Client: The target is UPF0122 protein SAMN02746064_00083 from Eubacteriaceae: MDKFFEIPILYDYYGDFLTDKQKQAIYFYYNLNYSLAEIGEKMGITRQGVRDTLVRSEEALYNFEEKLKLVEKFNRINKVISDSITGLKKAQDHISDRIAVDEIKKVQAELEGLLEEN

The starting nanobody, numbered sequentially along the chain, is: QVQLQESGGGLVQPGGSLRLSCAASGSSISDYYAGWYRQAPGKQREPVAISLDEDDAIYAEPVKGRFTISRDNAQNKVYLQMNSLKPEDTAVYYCWLLDQDILPRSWGQGTQVTVSS

In silico complex, binder last:
Amino acid sequence: MDKFFEIPILYDYYGDFLTDKQKQAIYFYYNLNYSLAEIGEKMGITRQGVRDTLVRSEEALYNFEEKLKLVEKFNRINKVISDSITGLKKAQDHISDRIAVDEIKKVQAELEGLLEEN
Amino acid sequence: QVQLQESGGGLVQPGGSLRLSCAASGSSISDYYAGWYRQAPGKQREPVAISLDEDDAIYAEPVKGRFTISRDNAQNKVYLQMNSLKPEDTAVYYCWLLDQDILPRSWGQGTQVTVSS
Repeated sequence: MDKFFEIPILYDYYGDFLTDKQKQAIYFYYNLNYSLAEIGEKMGITRQGVRDTLVRSEEALYNFEEKLKLVEKFNRINKVISDSITGLKKAQDHISDRIAVDEIKKVQAELEGLLEEN
Repeated sequence: QVQLQESGGGLVQPGGSLRLSCAASGSSISDYYAGWYRQAPGKQREPVAISLDEDDAIYAEPVKGRFTISRDNAQNKVYLQMNSLKPEDTAVYYCWLLDQDILPRSWGQGTQVTVSS
């Protein structure tokens, strides 16, 4: 179950490191939800050949993340941004100066913009 | 500001070998991941190999087992040994440096590799 959420994310970061056949197998299986048999028909290989390709591709994607940690790093950055937004919203509830609240809201909007880019 | 100069490209027959070299100036490569990208005509640029340090590297799946990246921190150079070359390896090869905290900052003008039967 974790693979169905993790592999598409890893593929977005590391898919360019895969062969064309590996990219196809991952995309058909995880993004388009085709069965192994359906993928085999589309790729001209057996069901077992598709499974072997997926296993190799998944292992490669996890290994790239283990060494580069790009997903982990961006998740940490996004968490800090999200926690900062939450903290600023709480702080403005204790401030009556409208100019100060307006400045806080400007910073919140910039942080929300960064989060949406990810 | 780091400057990079690639060399070693050329025309080679399938099954042949080439060694690409990348000379860096302006900063020490020991503080960076260093790697190679390639771009074939009509295709997007794709990663080939990344040297993480003197002993550790990452390879794109199409080149694994055939290409070897290495570095010489003392001479500030990065190398790509390409063995068992195939026509699909034909591309312009770019050296680049990656700050470990941010995306790549520098790459050269590239060196052409042509594998033709």

Consultant: All structures and binding outcomes here are computed predictions, not measurements.

Client: If the first trial gives the binder Y33Q, L52V and I58W, would you call it stronger or weaker?

Consultant: Much weaker, by prediction. Originally, Y33 in CDR1 rests on target L68, while in CDR2 L52 meets target K67 and I58 nestles against target F17, F64, K67 and L68. The variant has no reliable pose. Tryptophan may crowd that largely hydrophobic patch, but the substitutions cannot be separated. The starting design remains the template, our best so far.

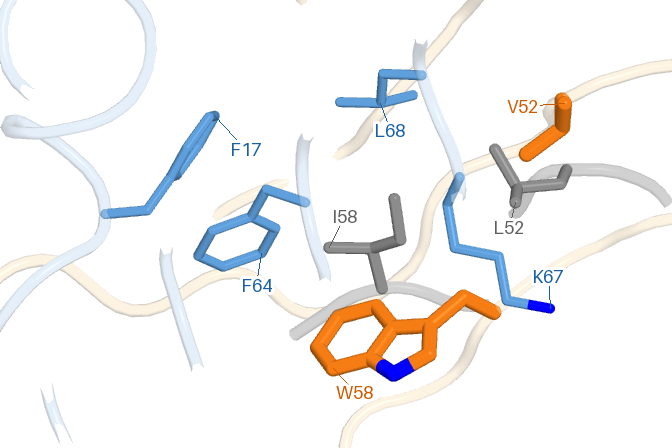
I58W and L52V by target F17, F64, K67 and L68, with old side chains gray, new ones orange and target residues blue. The close-ups each come from a single predicted structure, whose polar contacts are dashed; the text counts only contacts that most of the models share.

Client: How would binding shift with L52N and I102F?

Consultant: It would probably not shift, so the template stays. Position 52 moves from target K67 to L68, and CDR3 position 102, which only grazed target K73, now lies against L70, K73, F74 and I77. The binder repositions, gaining contacts through Y33 but losing its D56 salt bridge to target K67 and its E61 backbone hydrogen bond to target F17. Gains and losses may cancel.

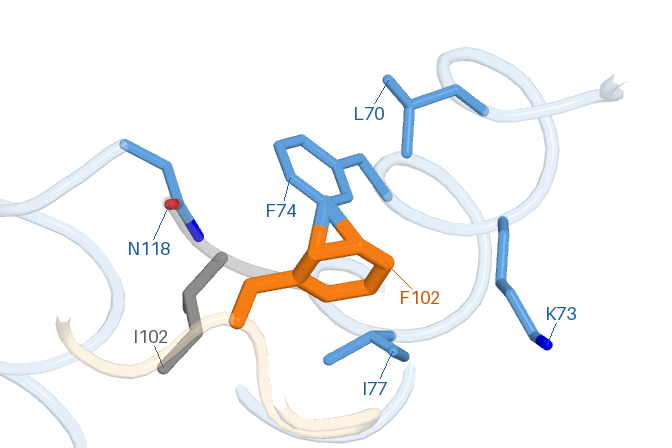
I102F by target L70, K73, F74 and I77, with the old binder overlaid on the new pose.

Client: Y59H with D101Q: good idea or bad for binding?

Consultant: Good idea; predicted affinity rises, and this becomes the template. CDR2 position 59 brushes target F64 with either side chain, and CDR3 position 101 loses a faint contact with target K73. These contacts don't explain the gain.

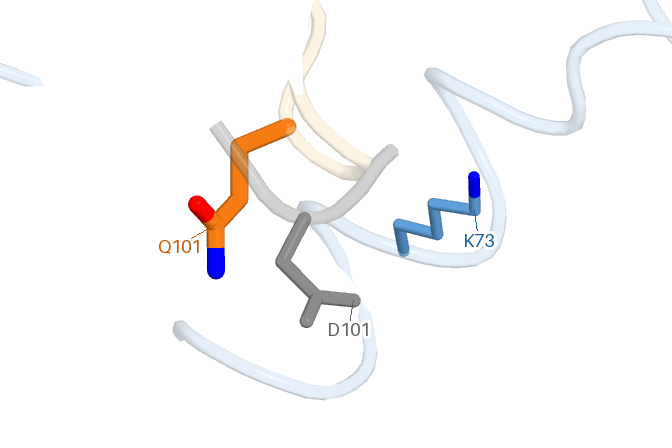
D101Q near target K73.

Client: Describe how the I58V, Q101D variant binds compared with the template.

Consultant: Far more weakly in the model, so neither is kept. The shorter valine holds target F64, K67 and L68 but loses F17, while D101 again skims target K73. Binder L52 gains target L68, and binder P62 loses target L18. Looser packing might contribute, but these are small changes for such a drop.

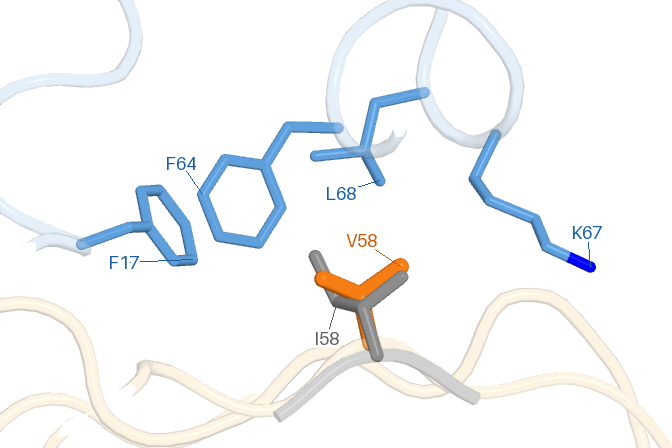
I58V by target F17, F64, K67 and L68.

Client: With D56N and A57P in CDR2, is the binder stronger or weaker?

Consultant: Much weaker, with no dependable pose predicted. D56 forms a salt bridge with target K67, which A57 only grazes. Asparagine removes the charge and proline restricts the backbone, so either could be responsible.

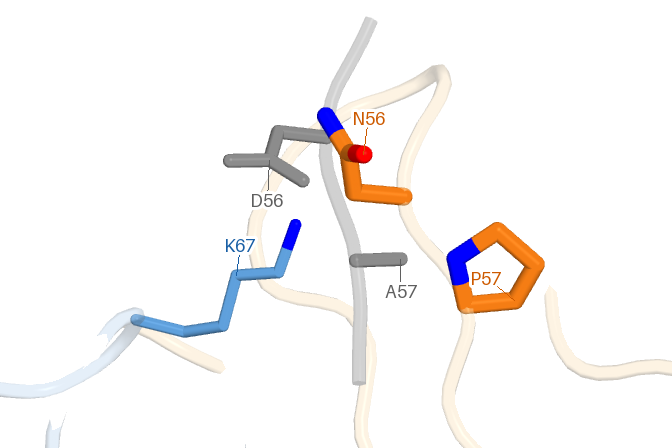
D56N and A57P near target K67.

Client: What happens to binding with I50W, I58Q and I102M?

Consultant: It would likely weaken sharply. In the template, CDR2's I50 joins I58 against target F17 and L68, and I102 touches target L70. The variant finds no convincing placement. Adding bulk at 50 and polarity at 58 plausibly disrupts the hydrophobic fit.

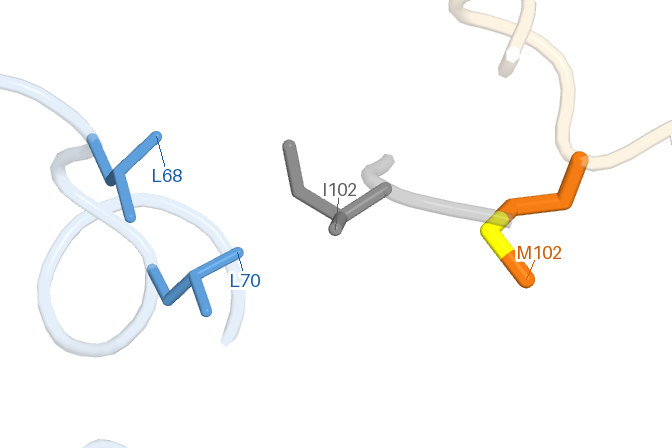
I102M near target L68 and L70, with the variant overlaid on the earlier pose.

Client: Are S28D, L52V and I58V a good idea?

Consultant: Yes, predicted affinity rises, making this the template. CDR1 position 28 has no lasting target contact either way. V52 only skims target K67 and L68, where leucine pressed on K67, and V58 again gives up target F17. Binder Y33 gains a hydrogen bond to the target's L68 backbone. The smaller side chains may let it settle, though both also appear in earlier losing combinations, so context seems to matter.

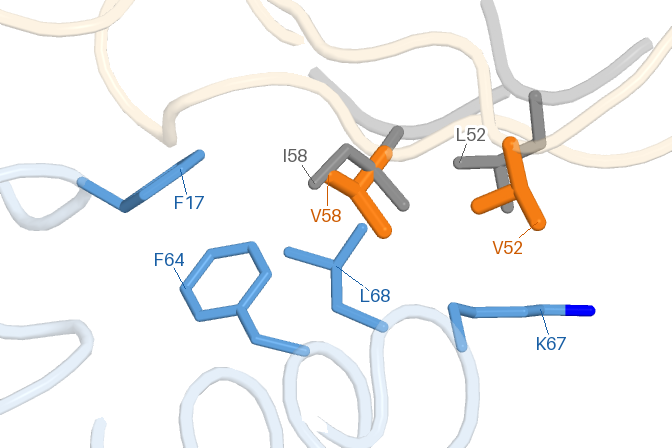
I58V and L52V by target F17, F64, K67 and L68.

Client: How does the D56I, L98K variant compare?

Consultant: It is predicted to bind far more weakly, without a trustworthy pose. Isoleucine cannot keep the salt bridge to target K67, and lysine puts a charge in CDR3 where L98 brushed the hydrophobic target L70. Both could hurt.

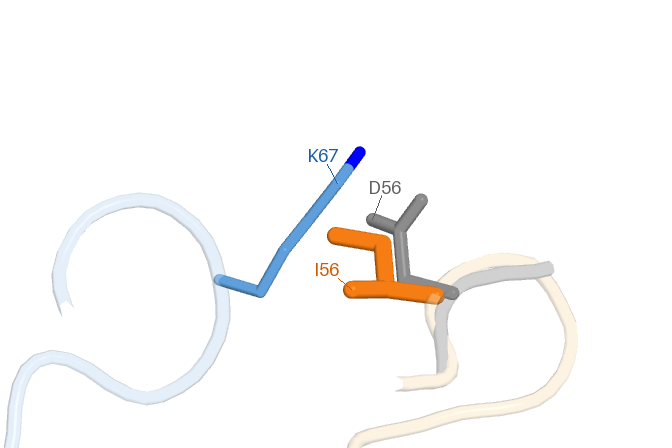
D56I near target K67, with the variant overlaid on the earlier pose.

Client: Would Y33V and Q100E make a stronger or weaker binder?

Consultant: A much weaker one, the model says, with no settled pose. Y33 lies against target L68 and L70 besides making its hydrogen bond, and valine has neither the reach nor the hydroxyl. CDR3's Q100 only grazes target K73, so I suspect the tyrosine's loss more.

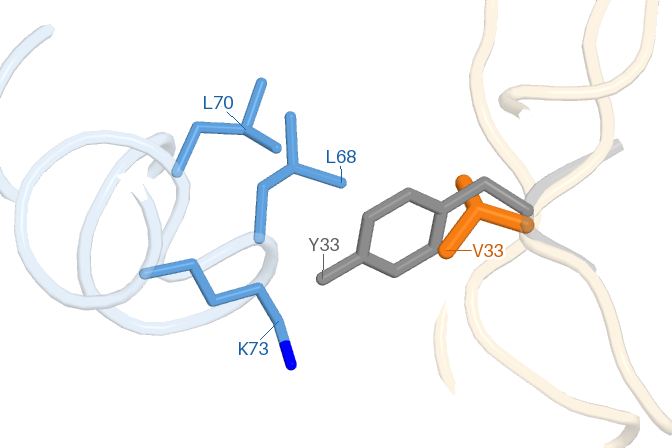
Y33V by target L68, L70 and K73, with the variant overlaid on the earlier pose.

Client: How would binding respond to Y33M and V52Q?

Consultant: It would probably fall steeply; no credible pose emerges. Methionine is hydrophobic but lacks the ring and hydroxyl that Y33 presents to target L68 and L70. Glutamine also replaces V52 at its light contact with target K67 and L68, which muddies the cause.

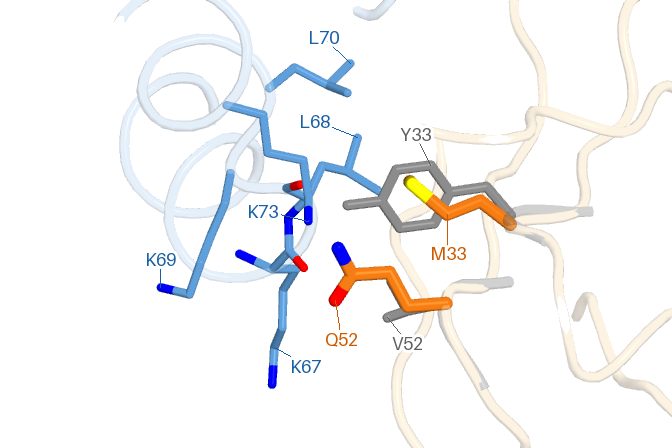
Y33M and V52Q by target K67, L68, L70 and K73, with the variant overlaid on the earlier pose.

Client: Q100D and L103W in CDR3: good or bad?

Consultant: Bad; predicted binding drops. D100 still skims target K73, and now I77 too. L103 sits against target F74, whereas W103 holds no lasting contact, perhaps because it is too large to fit there.

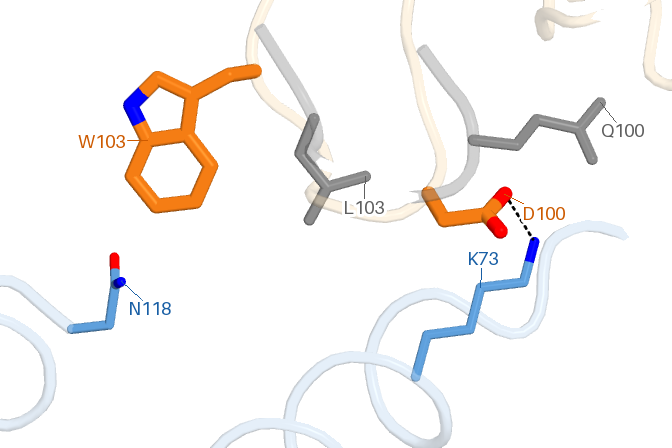
L103W and Q100D near target K73 and N118, with the old binder overlaid on the new pose.

Client: Describe the Y33S, H59N variant against the template.

Consultant: Its modelled binding is far weaker, and its placement uncertain. Serine keeps a hydroxyl, but on a side chain probably too short to replace tyrosine against target L68 and L70. H59 has only a faint contact with target F64 to lose.

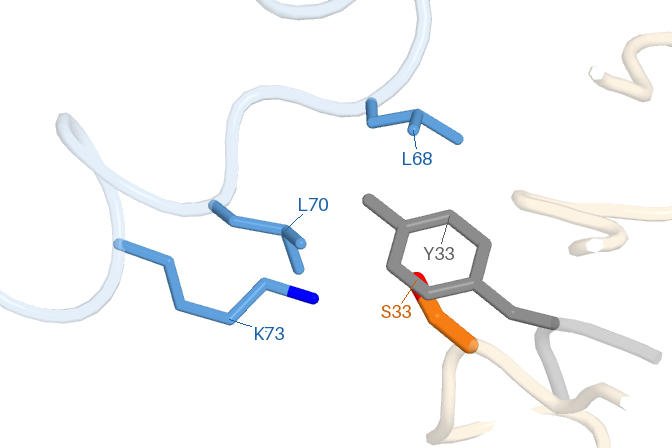
Y33S by target L68, L70 and K73.

Client: If V52E and D56Q are made, is it stronger or weaker?

Consultant: Weaker, by prediction. Q56 merely brushes target K67, where aspartate made a salt bridge. E52 adds a negative charge nearby but only skims target K67, L68 and K73. Apparently neither that nor binder V58 reaching target F17 compensates.

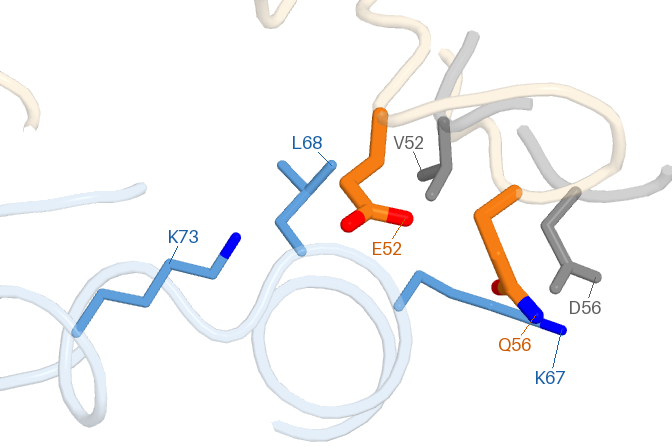
V52E and D56Q by target K67, L68 and K73.

Client: Which way would Y33V and V52P move binding?

Consultant: Probably far downward, with no reliable pose. The tyrosine's packing and hydrogen bond at target L68 are removed again, and proline may distort CDR2 beside target K67.

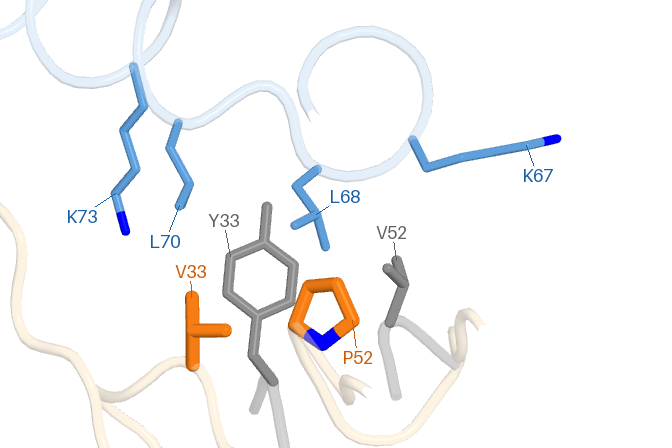
Y33V and V52P by target K67, L68, L70 and K73.

Client: Good idea or bad to combine V58Y, H59F and L103W?

Consultant: Bad; predicted affinity falls heavily, and the model cannot place the binder with confidence. Large rings replace V58, against target F64, K67 and L68, and L103, against target F74, so crowding is plausible. Position 59 previously only grazed target F64.

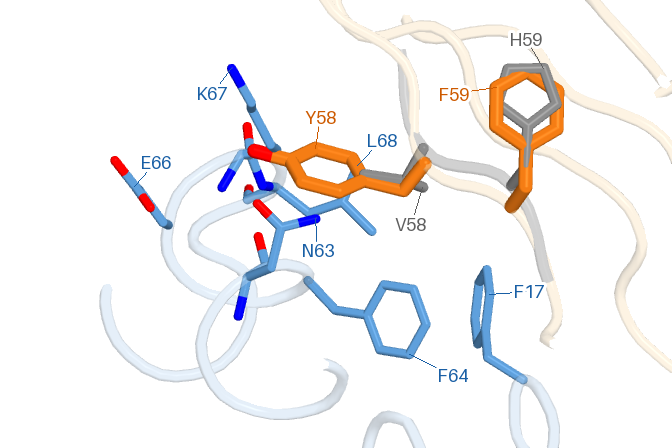
V58Y and H59F by target F17, F64, K67 and L68, with the variant overlaid on the earlier pose.

Client: How does the Y33E, H59W variant bind relative to the template?

Consultant: Far more weakly, in a shifted predicted pose. E33 only skims target K67, L68 and K73, losing tyrosine's packing and hydrogen bond, while W59 brushes target F17 as well as F64. The nearby lysines don't seem to make glutamate a substitute for the ring.

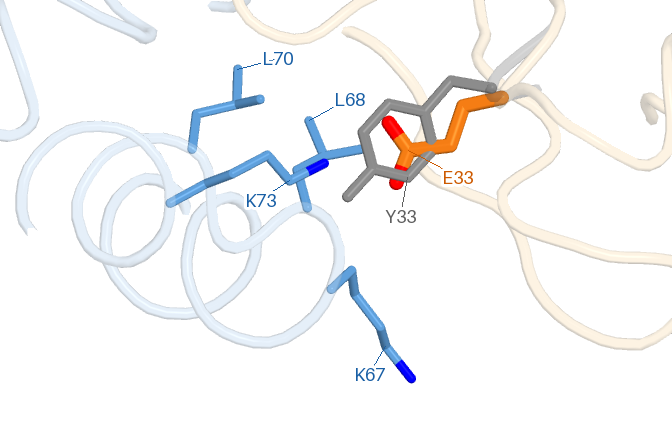
Y33E by target K67, L68, L70 and K73.

Client: Would you call a binder with Q101D and P104I stronger or weaker?

Consultant: Stronger, by prediction, and it becomes the template. Position 101, back to its original aspartate, grazes target I77 just as glutamine does, and 104 has no lasting contact before or after. Removing proline might relax CDR3, but the contacts offer no explanation.

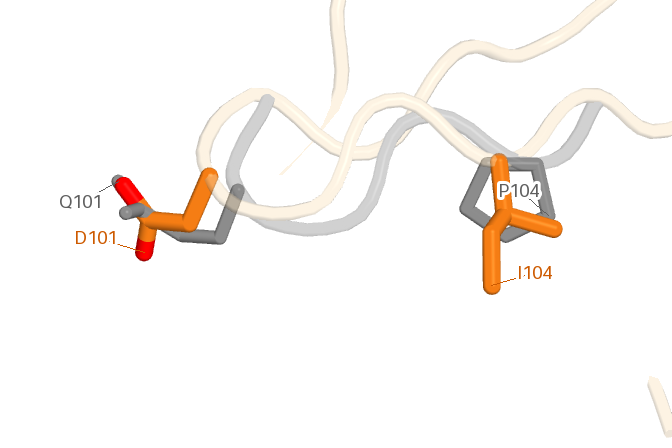
Q101D and P104I, with no target residue close enough to draw.

Client: How would binding change with Y32K and A57S?

Consultant: It would probably stay about level, so the template stands. Neither position, in CDR1 and CDR2 respectively, engages the target steadily before or after. Binder Q100 loses a backbone hydrogen bond to target K73, at no evident cost.

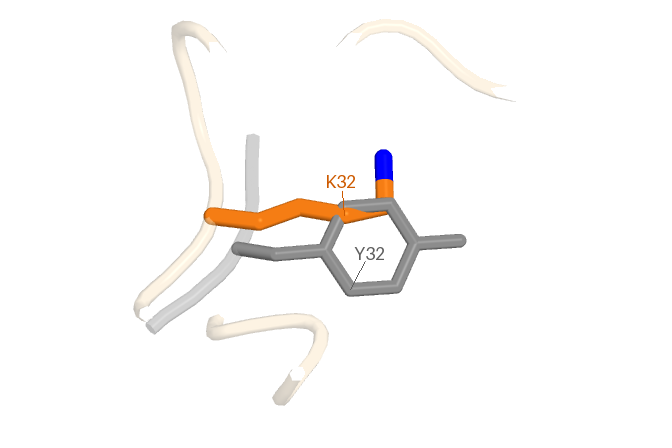
Y32K, with no target residue close enough to draw.

Client: Y33E plus L103R: good idea or bad?

Consultant: Bad; predicted binding drops sharply, leaving no dependable pose. Charged residues replace Y33, on target L68 and L70, and L103, now resting on target K73, F74 and I77. Both patches are largely hydrophobic, and arginine might also be repelled by K73.

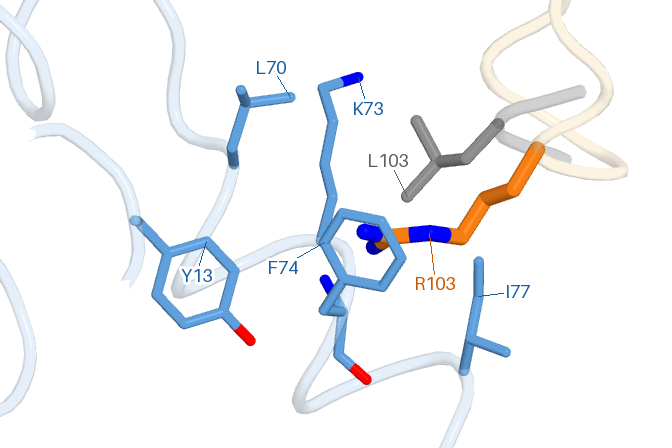
L103R by target L70, K73, F74 and I77, with the variant overlaid on the earlier pose.

Client: Which design is best overall?

Consultant: The template carrying S28D, L52V, I58V, Y59H and P104I. It is predicted to bind far better than the start, with a confidently modelled interface: QVQLQESGGGLVQPGGSLRLSCAASGSDISDYYAGWYRQAPGKQREPVAISVDEDDAVHAEPVKGRFTISRDNAQNKVYLQMNSLKPEDTAVYYCWLLDQDILIRSWGQGTQVTVSS

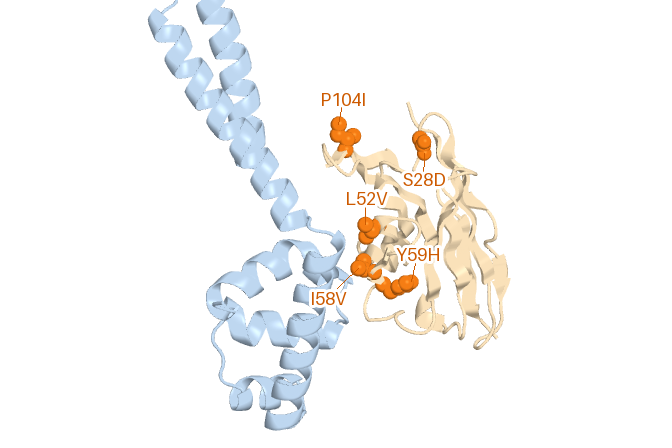
The whole final complex, target pale blue and binder pale orange, with side chains that differ from the start as orange spheres.

Client: What does this target want from a binder?

Consultant: The predictions favor compact hydrophobic side chains on its helical surface: binder I50 against target F17 and L68, V58 against target F64, K67 and L68, and L103 against target K73, F74 and I77. They also favor tyrosine at 33, packing on target L68 and L70 and bonding to L68's backbone, and aspartate at 56, paired with target K67.

The binder's framework contributes too, though no trial varies it. Its P47 and A60 meet target F17, and its P62 meets target L18 and T19. Its E61 hydrogen-bonds to target F17 and Q22 and forms a salt bridge with target R56.

The predictions argue against replacing Y33 or D56, large aromatics at 50, 58 or 103, glutamine at 58 and arginine at 103. Every trial combines substitutions, however, so these preferences are inferences, and the gains come from positions with little contact or from subtle trimming beside the main contacts.